# Mutating a minibinder against DNA polymerase I

The target is DNA polymerase I from Gammaproteobacteria.

Target sequence, possibly a single domain: MTNTILGPEEVVNKYGVPPELIIDFLALMGDSSDYIPGVPGVGEKTAQALLQGLGGLDTLYAEPEKIAGLSFRGAKTMAAKLEQNKEVAYLSYQLATIKTDVELELTCEQLEVQQPAAEELLGAVQKV

Starting binder: QSLRRMIARLERLLIDFLKRMGTKDAEEKLKIVREIAKNAKSADEAFREIIKLFPPKSEPARRIMAALIFRLWRALRQQ

Folding the sequences together gives this model.
């Protein structure tokens, strides 16, 4: 399986956020394929800008005054949008957490069935 | 096994959400939600039937219910 060597760094590079912020990223942007609603009007680029600027969902809600200075369309009104959608943002965080935990668990089960002929791949996946 | 854990977590989130909407006896009411989702032919049908009994009071609440119900419906089909 050619894509099983996608380690945490390759996933991060593809989506433009560090691994510790992937849950926050999904919580903001949403994921329609897994019914994670996200914050209305916040897409991939806006979520990247928010997280690159302030570093996490909790910081966005703790320091909303810093959001207006970020470089993206709608930055001046984003603090109000985030406050109006705080409940759905944190629910989306929990839904994304469930998704990530299930995906990691299934990957470990699949790797346990296969012998470690691909030890390097196995090590990269289990570091996540 | 991981599917059963996902269902339990989704049901827990649904119970918490029903409590926040002011639903009395939310754990008992979840049994009704689960039964509707088990019998529905689609996620949309499950959602429409469930909101007749537990109408969301705002658009954000409606989106939350849809997300939880769609995820629950899908998970129940995978058993």
């Amino acid at each position: 399986m050619t894509n099983t060597i996608l380690g945490p760094e390759e996933v991060v590079n593809k989506y433009g956020v560090p691994p510790e912020l992937i849950i926050d990223f999904l919580a903001l942007m949403g994921d329609s394929s897994d019914y994670i609603p996200g914050v209305p009007g916040v897409g991939e680029k806006t979520a990247q800008a928010l997280l690159q600027g302030l570093g996490g969902l909790d910081t966005l809600y703790a320091e909303p005054e810093k959001i207006a200075g970020l470089s993206f369309r709608g930055a001046k009104t984003m603090a109000a949008k985030l406050e109006q959608n705080k409940e759905v943002a944190y629910l989306s965080y929990q839904l994304a957490t469930i998704k990530t935990d299930v995906e990691l668990e299934l990957t470990c089960e699949q790797l346990e069935v296969q012998q470690p002929a691909a030890e390097e791949l196995l090590g990269a996946v289990q570091k996540v | 096994q991981s599917l059963r854990r996902m269902i339990a977590r989704l049901e827990r989130l649904l119970i918490d959400f029903l409590k926040r909407m002011g639903t009395k006896d939310a754990e008992e009411k979840l049994k009704i939600v689960r039964e509707i989702a088990k019998n529905a032919k689609s996620a949309d049908e499950a959602f429409r039937e469930i909101i007749k009994l537990f109408p969301p009071k705002s658009e954000p609440a409606r989106r939350i219910m849809a997300a939880l119900i769609f995820r629950l419906w899908r998970a129940l089909r995978q058993q």

All structures here are computed models, and all binding outcomes are predictions drawn from them rather than measurements.

## Step 1: R5N+R20A+L68M

Q: What's the verdict on R5N+R20A+L68M?

A: Unfavourable, with weaker predicted binding. In the starting binder, R5 on helix 1 forms a salt bridge with target E105, R20 grazes target E87, and L68 on helix 4 rests against target L91. The variant has no reliable modelled pose, and no single mutation can be blamed. The starting binder remains the reference, the best design so far, on which each step builds.

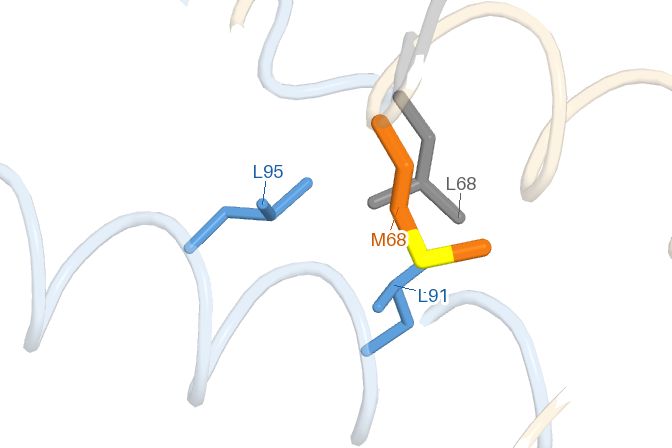
L68M beside target L91 and L95, with the old side chain gray, the new one orange and target residues blue. Dashes in these pictures mark polar contacts in a single prediction; the description keeps to bonds found in a majority of the models.

## Step 2: F70Y

Q: With F70Y, is binding to the target tightened or loosened?

A: Seemingly neither, according to the prediction. Binder F70, on helix 4, lies against target Y35, and tyrosine does the same. Its added hydroxyl finds no new partner, and the reference keeps F70.

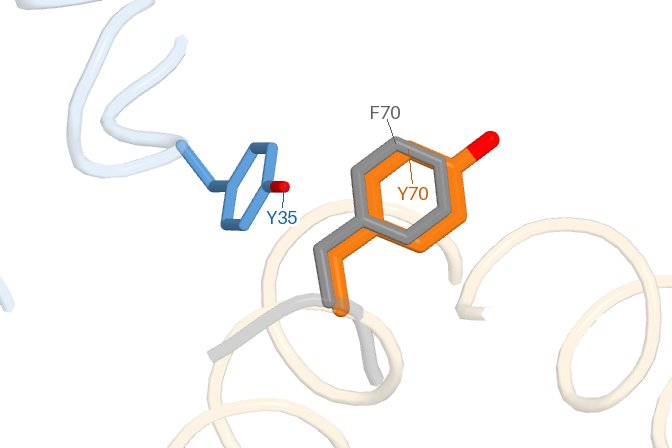
F70Y next to target Y35.

## Step 3: R63Y

Q: Which direction does the affinity for the target move with R63Y?

A: Downward, in the model. Binder R63, on helix 4, only brushes target P37, G38 and P40, and the tyrosine variant cannot be placed with confidence. A broad, rigid ring may fit poorly beside this loop. The reference is unchanged.

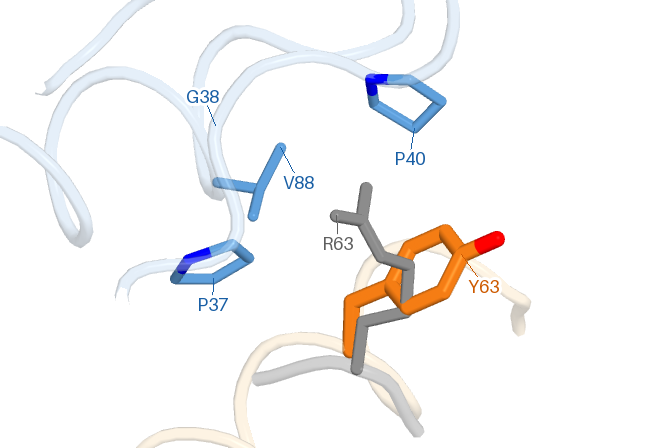
R63Y with target P37, G38, P40 and V88.

## Step 4: R5F+L68A+R74Y

Q: Does R5F+L68A+R74Y sacrifice binding strength?

A: Yes, a great deal of predicted strength is lost. In the reference, R74 on helix 4 forms a salt bridge with target D34, hydrogen-bonds to the backbone of target S33 and leans on target Y35. The mutations remove the positive charges facing target D34 and E105 and shorten the side chain covering target L91. Any of these losses could matter, but no dependable pose emerges to check. None of the mutations is kept.

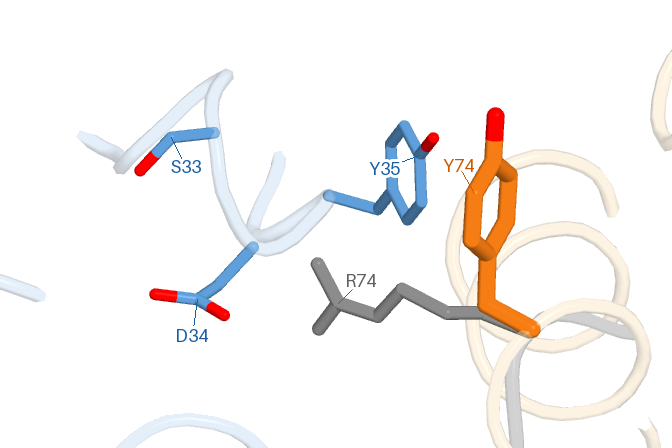
R74Y near target S33, D34 and Y35, with the variant laid onto the earlier design's pose.

## Step 5: R71N

Q: What's the verdict on R71N?

A: Strongly favourable: predicted binding improves greatly. Binder R71, on helix 4, lies across target D34 and Y35 and hydrogen-bonds to the D34 backbone. N71 bonds to the backbone of target Y35 instead, while binder R74 gains packing against target D34 and a hydrogen bond to its backbone.

A short amide can reach exposed backbone without taking much room, which may let the neighbouring arginine settle against the loop. R71N joins the reference.

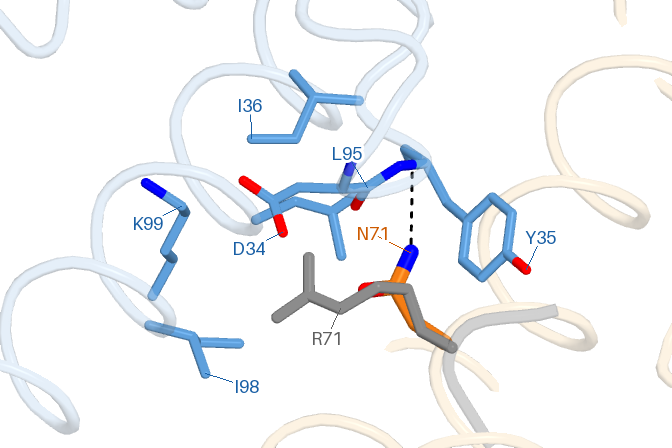
R71N among target D34, Y35, I36, L95, I98 and K99.

## Step 6: R74H

Q: With R74H, is binding tightened or loosened?

A: Neither, by the look of the model. Binder H74 gives up arginine's salt bridge to target D34 and its backbone hydrogen bonds, but stays against target Y35 and hydrogen-bonds to it. Binder M6 also picks up target K99. The gains seem to offset the losses, and the reference retains R74.

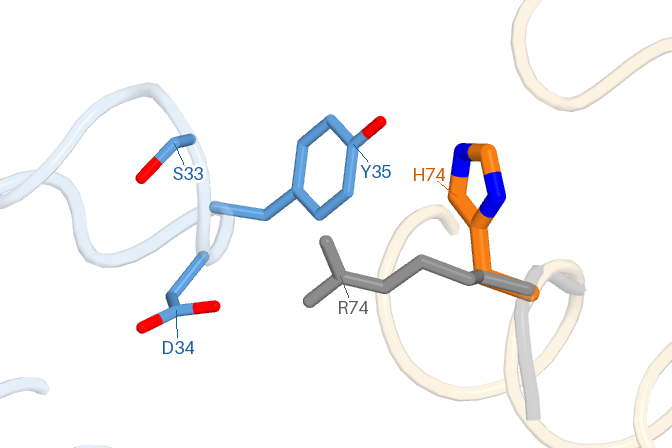
R74H beside target S33, D34 and Y35.

## Step 7: R5M+L68G+R74K

Q: Which way does affinity move with R5M+L68G+R74K?

A: Steeply downward, as computed. Binder M5 loses the salt bridge to target E105, and G68 has no side chain to meet target L91. Glycine also tends to destabilize helices. Binder K74 preserves the salt bridge to target D34 but brings its charge close to the similarly positive target K99. These possible costs cannot be separated, and the reference stands.

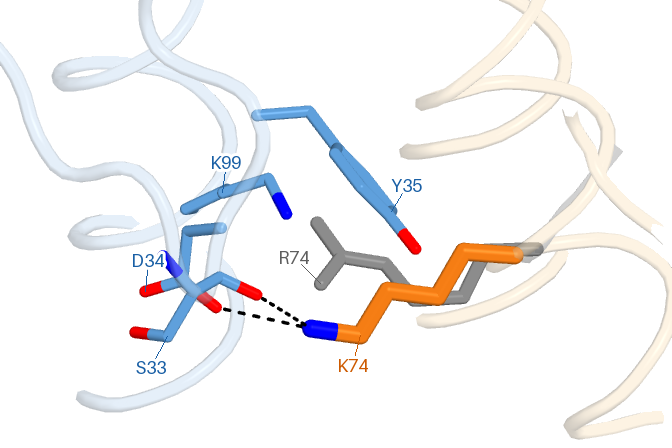
R74K with target S33, D34, Y35 and K99.

## Step 8: R63I

Q: Does R63I sacrifice binding strength?

A: No, predicted strength improves. Binder R63 only skims target P40, N85 and V88, whereas I63 nestles against target P37 and V88. Both are nonpolar, so a compact, branched hydrocarbon plausibly suits them better than a long charged chain. Tyrosine's result in step 3, though on an earlier reference, suggests that shape matters too. R63I is carried forward.

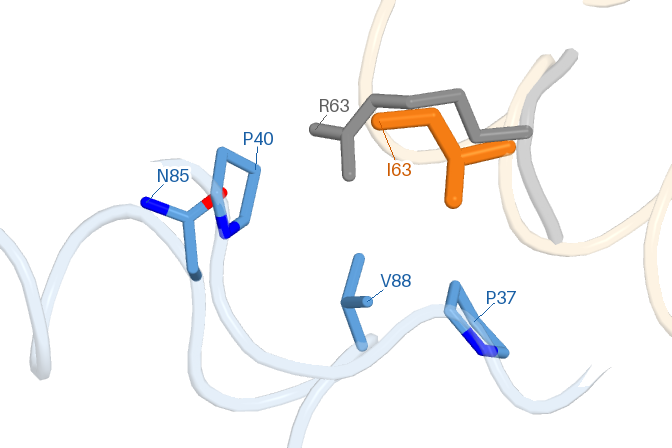
R63I with target P37, P40, N85 and V88.

## Step 9: A61S

Q: What's the verdict on A61S?

A: Neutral. Predicted binding is about the same. Binder position 61 is on helix 4, but neither alanine nor serine makes lasting contact with the target, which may be why the swap matters little. The reference keeps A61.

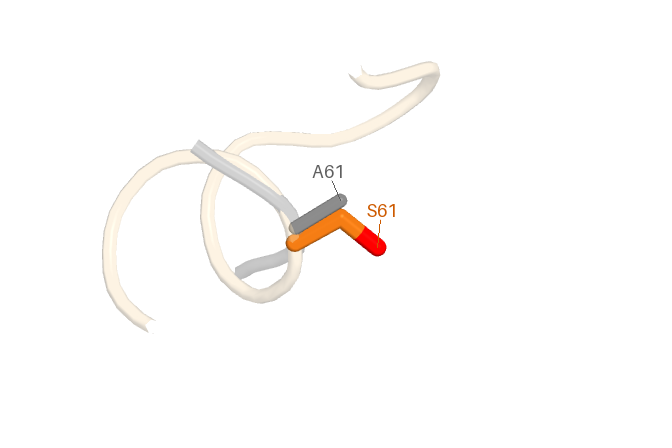
A61S, with no target residue near enough to be drawn.

## Step 10: F70Y

Q: With F70Y on the current reference, is binding tightened or loosened?

A: Loosened, by the look of the prediction. Either ring sits against target Y35, so the contacts do not explain the drop. The same mutation is neutral in step 2, a hint that its effect depends on the surrounding design. F70 stays.

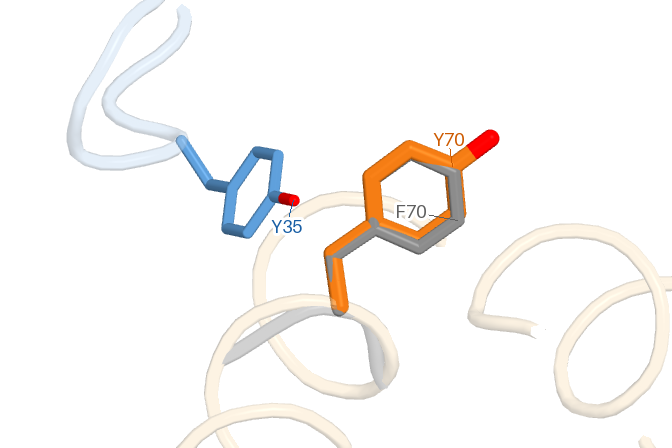
F70Y alongside target Y35.

## Step 11: R5H+A67Y+N71V

Q: Which direction does affinity take with R5H+A67Y+N71V?

A: Far downward, in the prediction. In the reference, R5 pairs with target E105, little A67 fits against target P37, and N71 bonds to the target Y35 backbone. Histidine is mostly uncharged, tyrosine may crowd the proline, and valine's side chain cannot hydrogen-bond. Without a trustworthy pose these remain possibilities, and the variant is dropped.

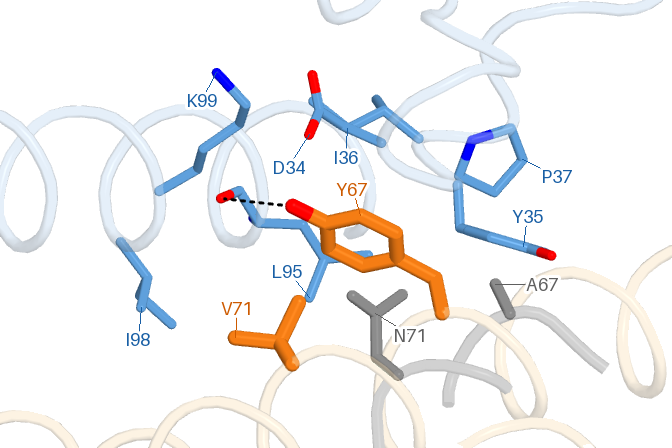
A67Y+N71V near target D34, Y35, I36, P37 and L95.

## Step 12: L10H+R20G+P60E

Q: Does L10H+R20G+P60E sacrifice binding strength?

A: Yes, modelled strength falls. Binder L10, R20 and P60 all touch the target only lightly. After mutation, H10 on helix 1 meets target I98, and G20 has no lasting contact. E60 on helix 4 presses against target N85, E87 and V88, hydrogen-bonding to the backbone of the latter pair.

However, that acid sits near the negative target E87, while binder M6 loses target I98 and binder I63 loses target V88. Repulsion and lost nonpolar packing may outweigh the new contacts. The reference is unchanged.

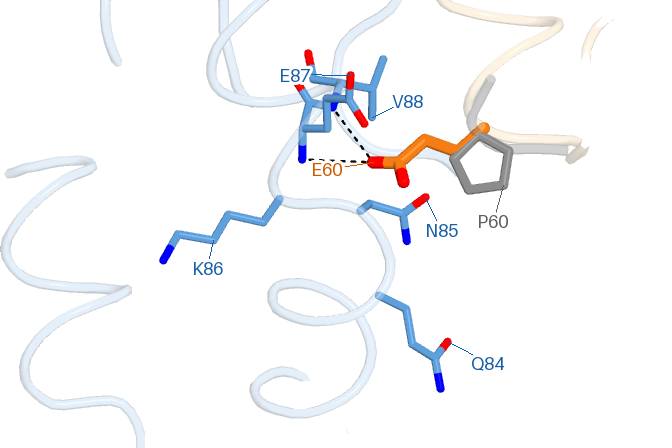
P60E beside target Q84, N85, K86, E87 and V88.

## Step 13: R74H

Q: What's the verdict on R74H, now that the binder carries I63?

A: Neutral, with predicted binding essentially unchanged. Histidine again trades arginine's bonds to target S33 and D34 for a hydrogen bond to target Y35. Target K99 gains packing from binder M6 and a hydrogen bond from binder N71. The exchange looks even, and R74 remains.

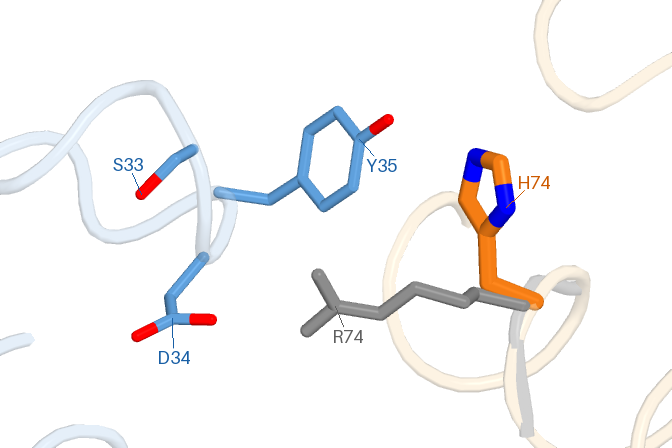
R74H with target S33, D34 and Y35.

## Step 14: R74Y

Q: With R74Y, is binding tightened or loosened?

A: Seemingly neither, in the model. Like histidine, binder Y74 forgoes the salt bridge but rests on target Y35 and hydrogen-bonds to it, and the same contacts with target K99 appear. Position 74 apparently needs no positive charge. This casts suspicion on R5F and L68A in step 4, although the reference differs there. R74Y is not adopted.

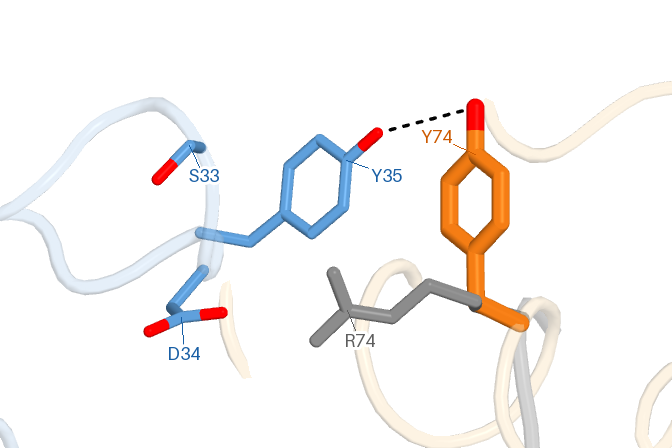
R74Y with target S33, D34 and Y35.

## Step 15: N71F

Q: Which direction does affinity move with N71F?

A: Sharply downward, as modelled. Binder N71 touches target Y35 and hydrogen-bonds to its backbone, while the phenylalanine variant finds no convincing pose. Its ring cannot supply that bond and is probably too large for the space. The reference keeps N71.

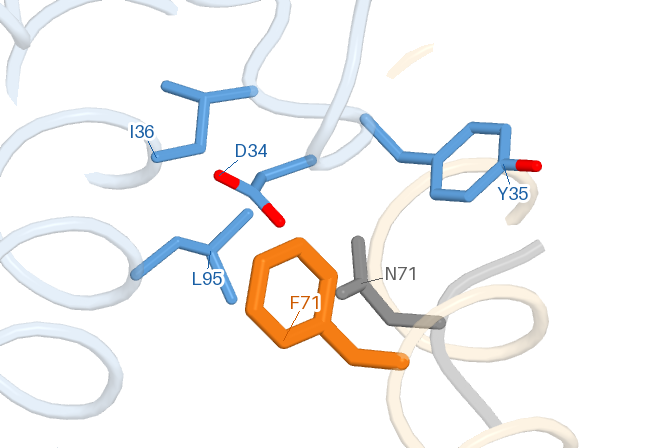
N71F among target D34, Y35, I36 and L95.

## Step 16: N71R

Q: Does N71R sacrifice binding strength?

A: Yes, and the predicted loss is large. Binder R71 bonds to the backbone of target D34 rather than Y35, and binder R74 loses its own bond to the D34 backbone. This mirrors step 5 and suggests that the arginines compete, so being able to hydrogen-bond is not enough here. N71 stays.

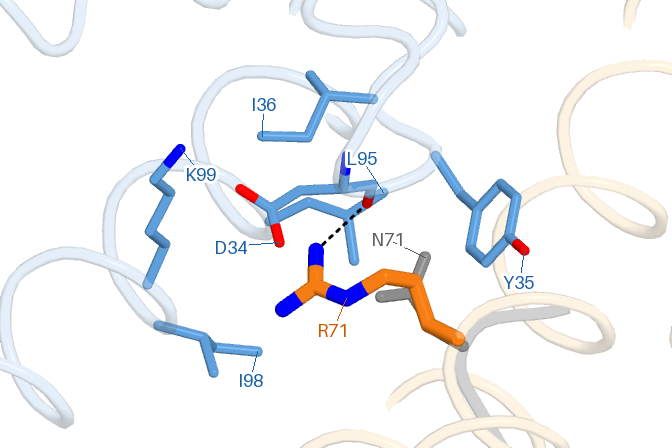
N71R among target D34, Y35, I36, L95, I98 and K99.

## Step 17: L14F+T23V+R74H

Q: What's the verdict on L14F+T23V+R74H?

A: Favourable: predicted binding improves. Binder positions 14, on helix 1, and 23, in a loop, have no persistent target contact before or after. H74 makes its familiar trade of target S33 and D34 for a hydrogen bond to Y35. Binder M6 and N71 engage target K99, and binder R20 now lies against target E87.

Since R74H alone is neutral on this reference, the gain seems to need L14F, T23V or both, perhaps through the binder's internal packing. All three mutations enter the reference.

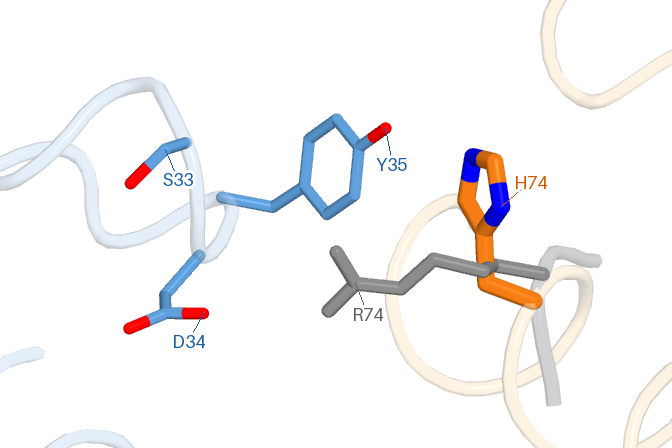
R74H near target S33, D34 and Y35.

## Step 18: L13N+F70W+N71I

Q: With L13N+F70W+N71I, is binding tightened or loosened?

A: Greatly loosened, by the look of the prediction. In the reference, L13 on helix 1 meets target Q94, F70 meets target Y35, and N71 hydrogen-bonds to target K99 and the Y35 backbone. Isoleucine cannot replace those bonds, and the polar N13 and larger W70 may disturb packing. The pose is too uncertain to tell, and the variant is set aside.

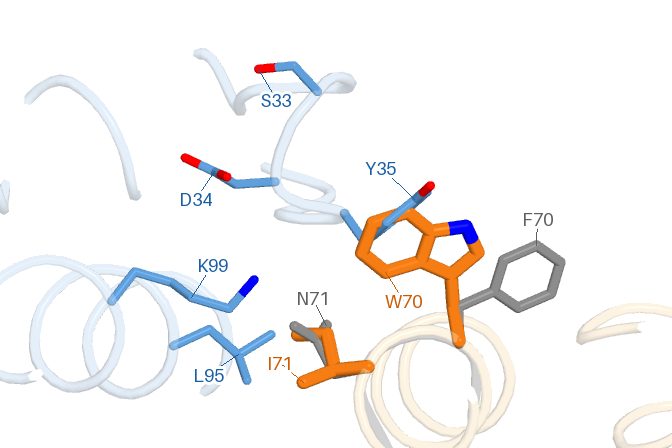
F70W+N71I near target S33, D34, Y35, L95 and K99, with the variant laid onto the earlier design's pose.

## The resulting binder

The best design is the reference from step 17. It carries L14F+T23V+R63I+R71N+R74H, has a confidently modelled interface and is predicted to bind far better than the starting binder.

Final sequence: QSLRRMIARLERLFIDFLKRMGVKDAEEKLKIVREIAKNAKSADEAFREIIKLFPPKSEPARIIMAALIFNLWHALRQQ

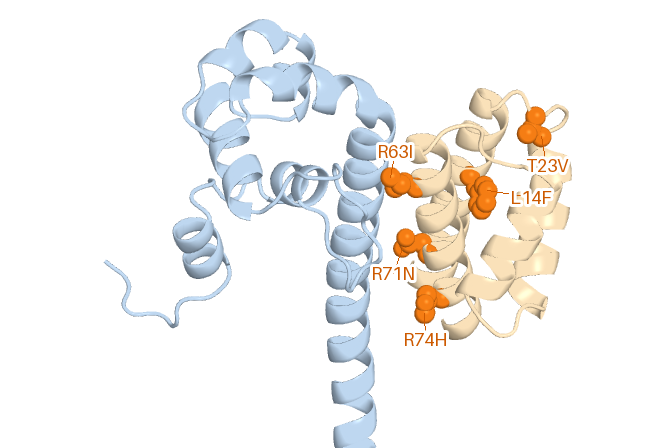
The whole final complex, with the target pale blue, the binder pale orange and the side chains that differ from the start as orange spheres.

## What this target wants

The predictions favour a short polar side chain at binder position 71, where asparagine hydrogen-bonds to target K99 and the Y35 backbone. At position 63 they favour a compact hydrophobe, with isoleucine covering target P37 and V88. These are the gains traced to single mutations.

Elsewhere on helix 4, the favoured design keeps I64 against target E87, V88 and L91, A67 against target P37, L68 against target L91 and F70 against target Y35. Position 74 is tolerant, accepting arginine, histidine or tyrosine, each of which combines packing on target Y35 with hydrogen bonding.

Helix 1 supplies positive charge, with binder R5, R9 and R20 pairing with target E105, D101 and E87, respectively. Binder M6 covers target I98, K99 and V102, while binder S2 and L13 meet target E105 and Q94. None of these positions is mutated alone, so their individual worth is uncertain.

The predictions disfavour arginine or nonpolar residues at binder position 71, tyrosine at 63, and combinations that replace both R5 and L68. More tentatively, they argue against bulk at 67, tyrosine at 70 and like charges beside target E87 or K99.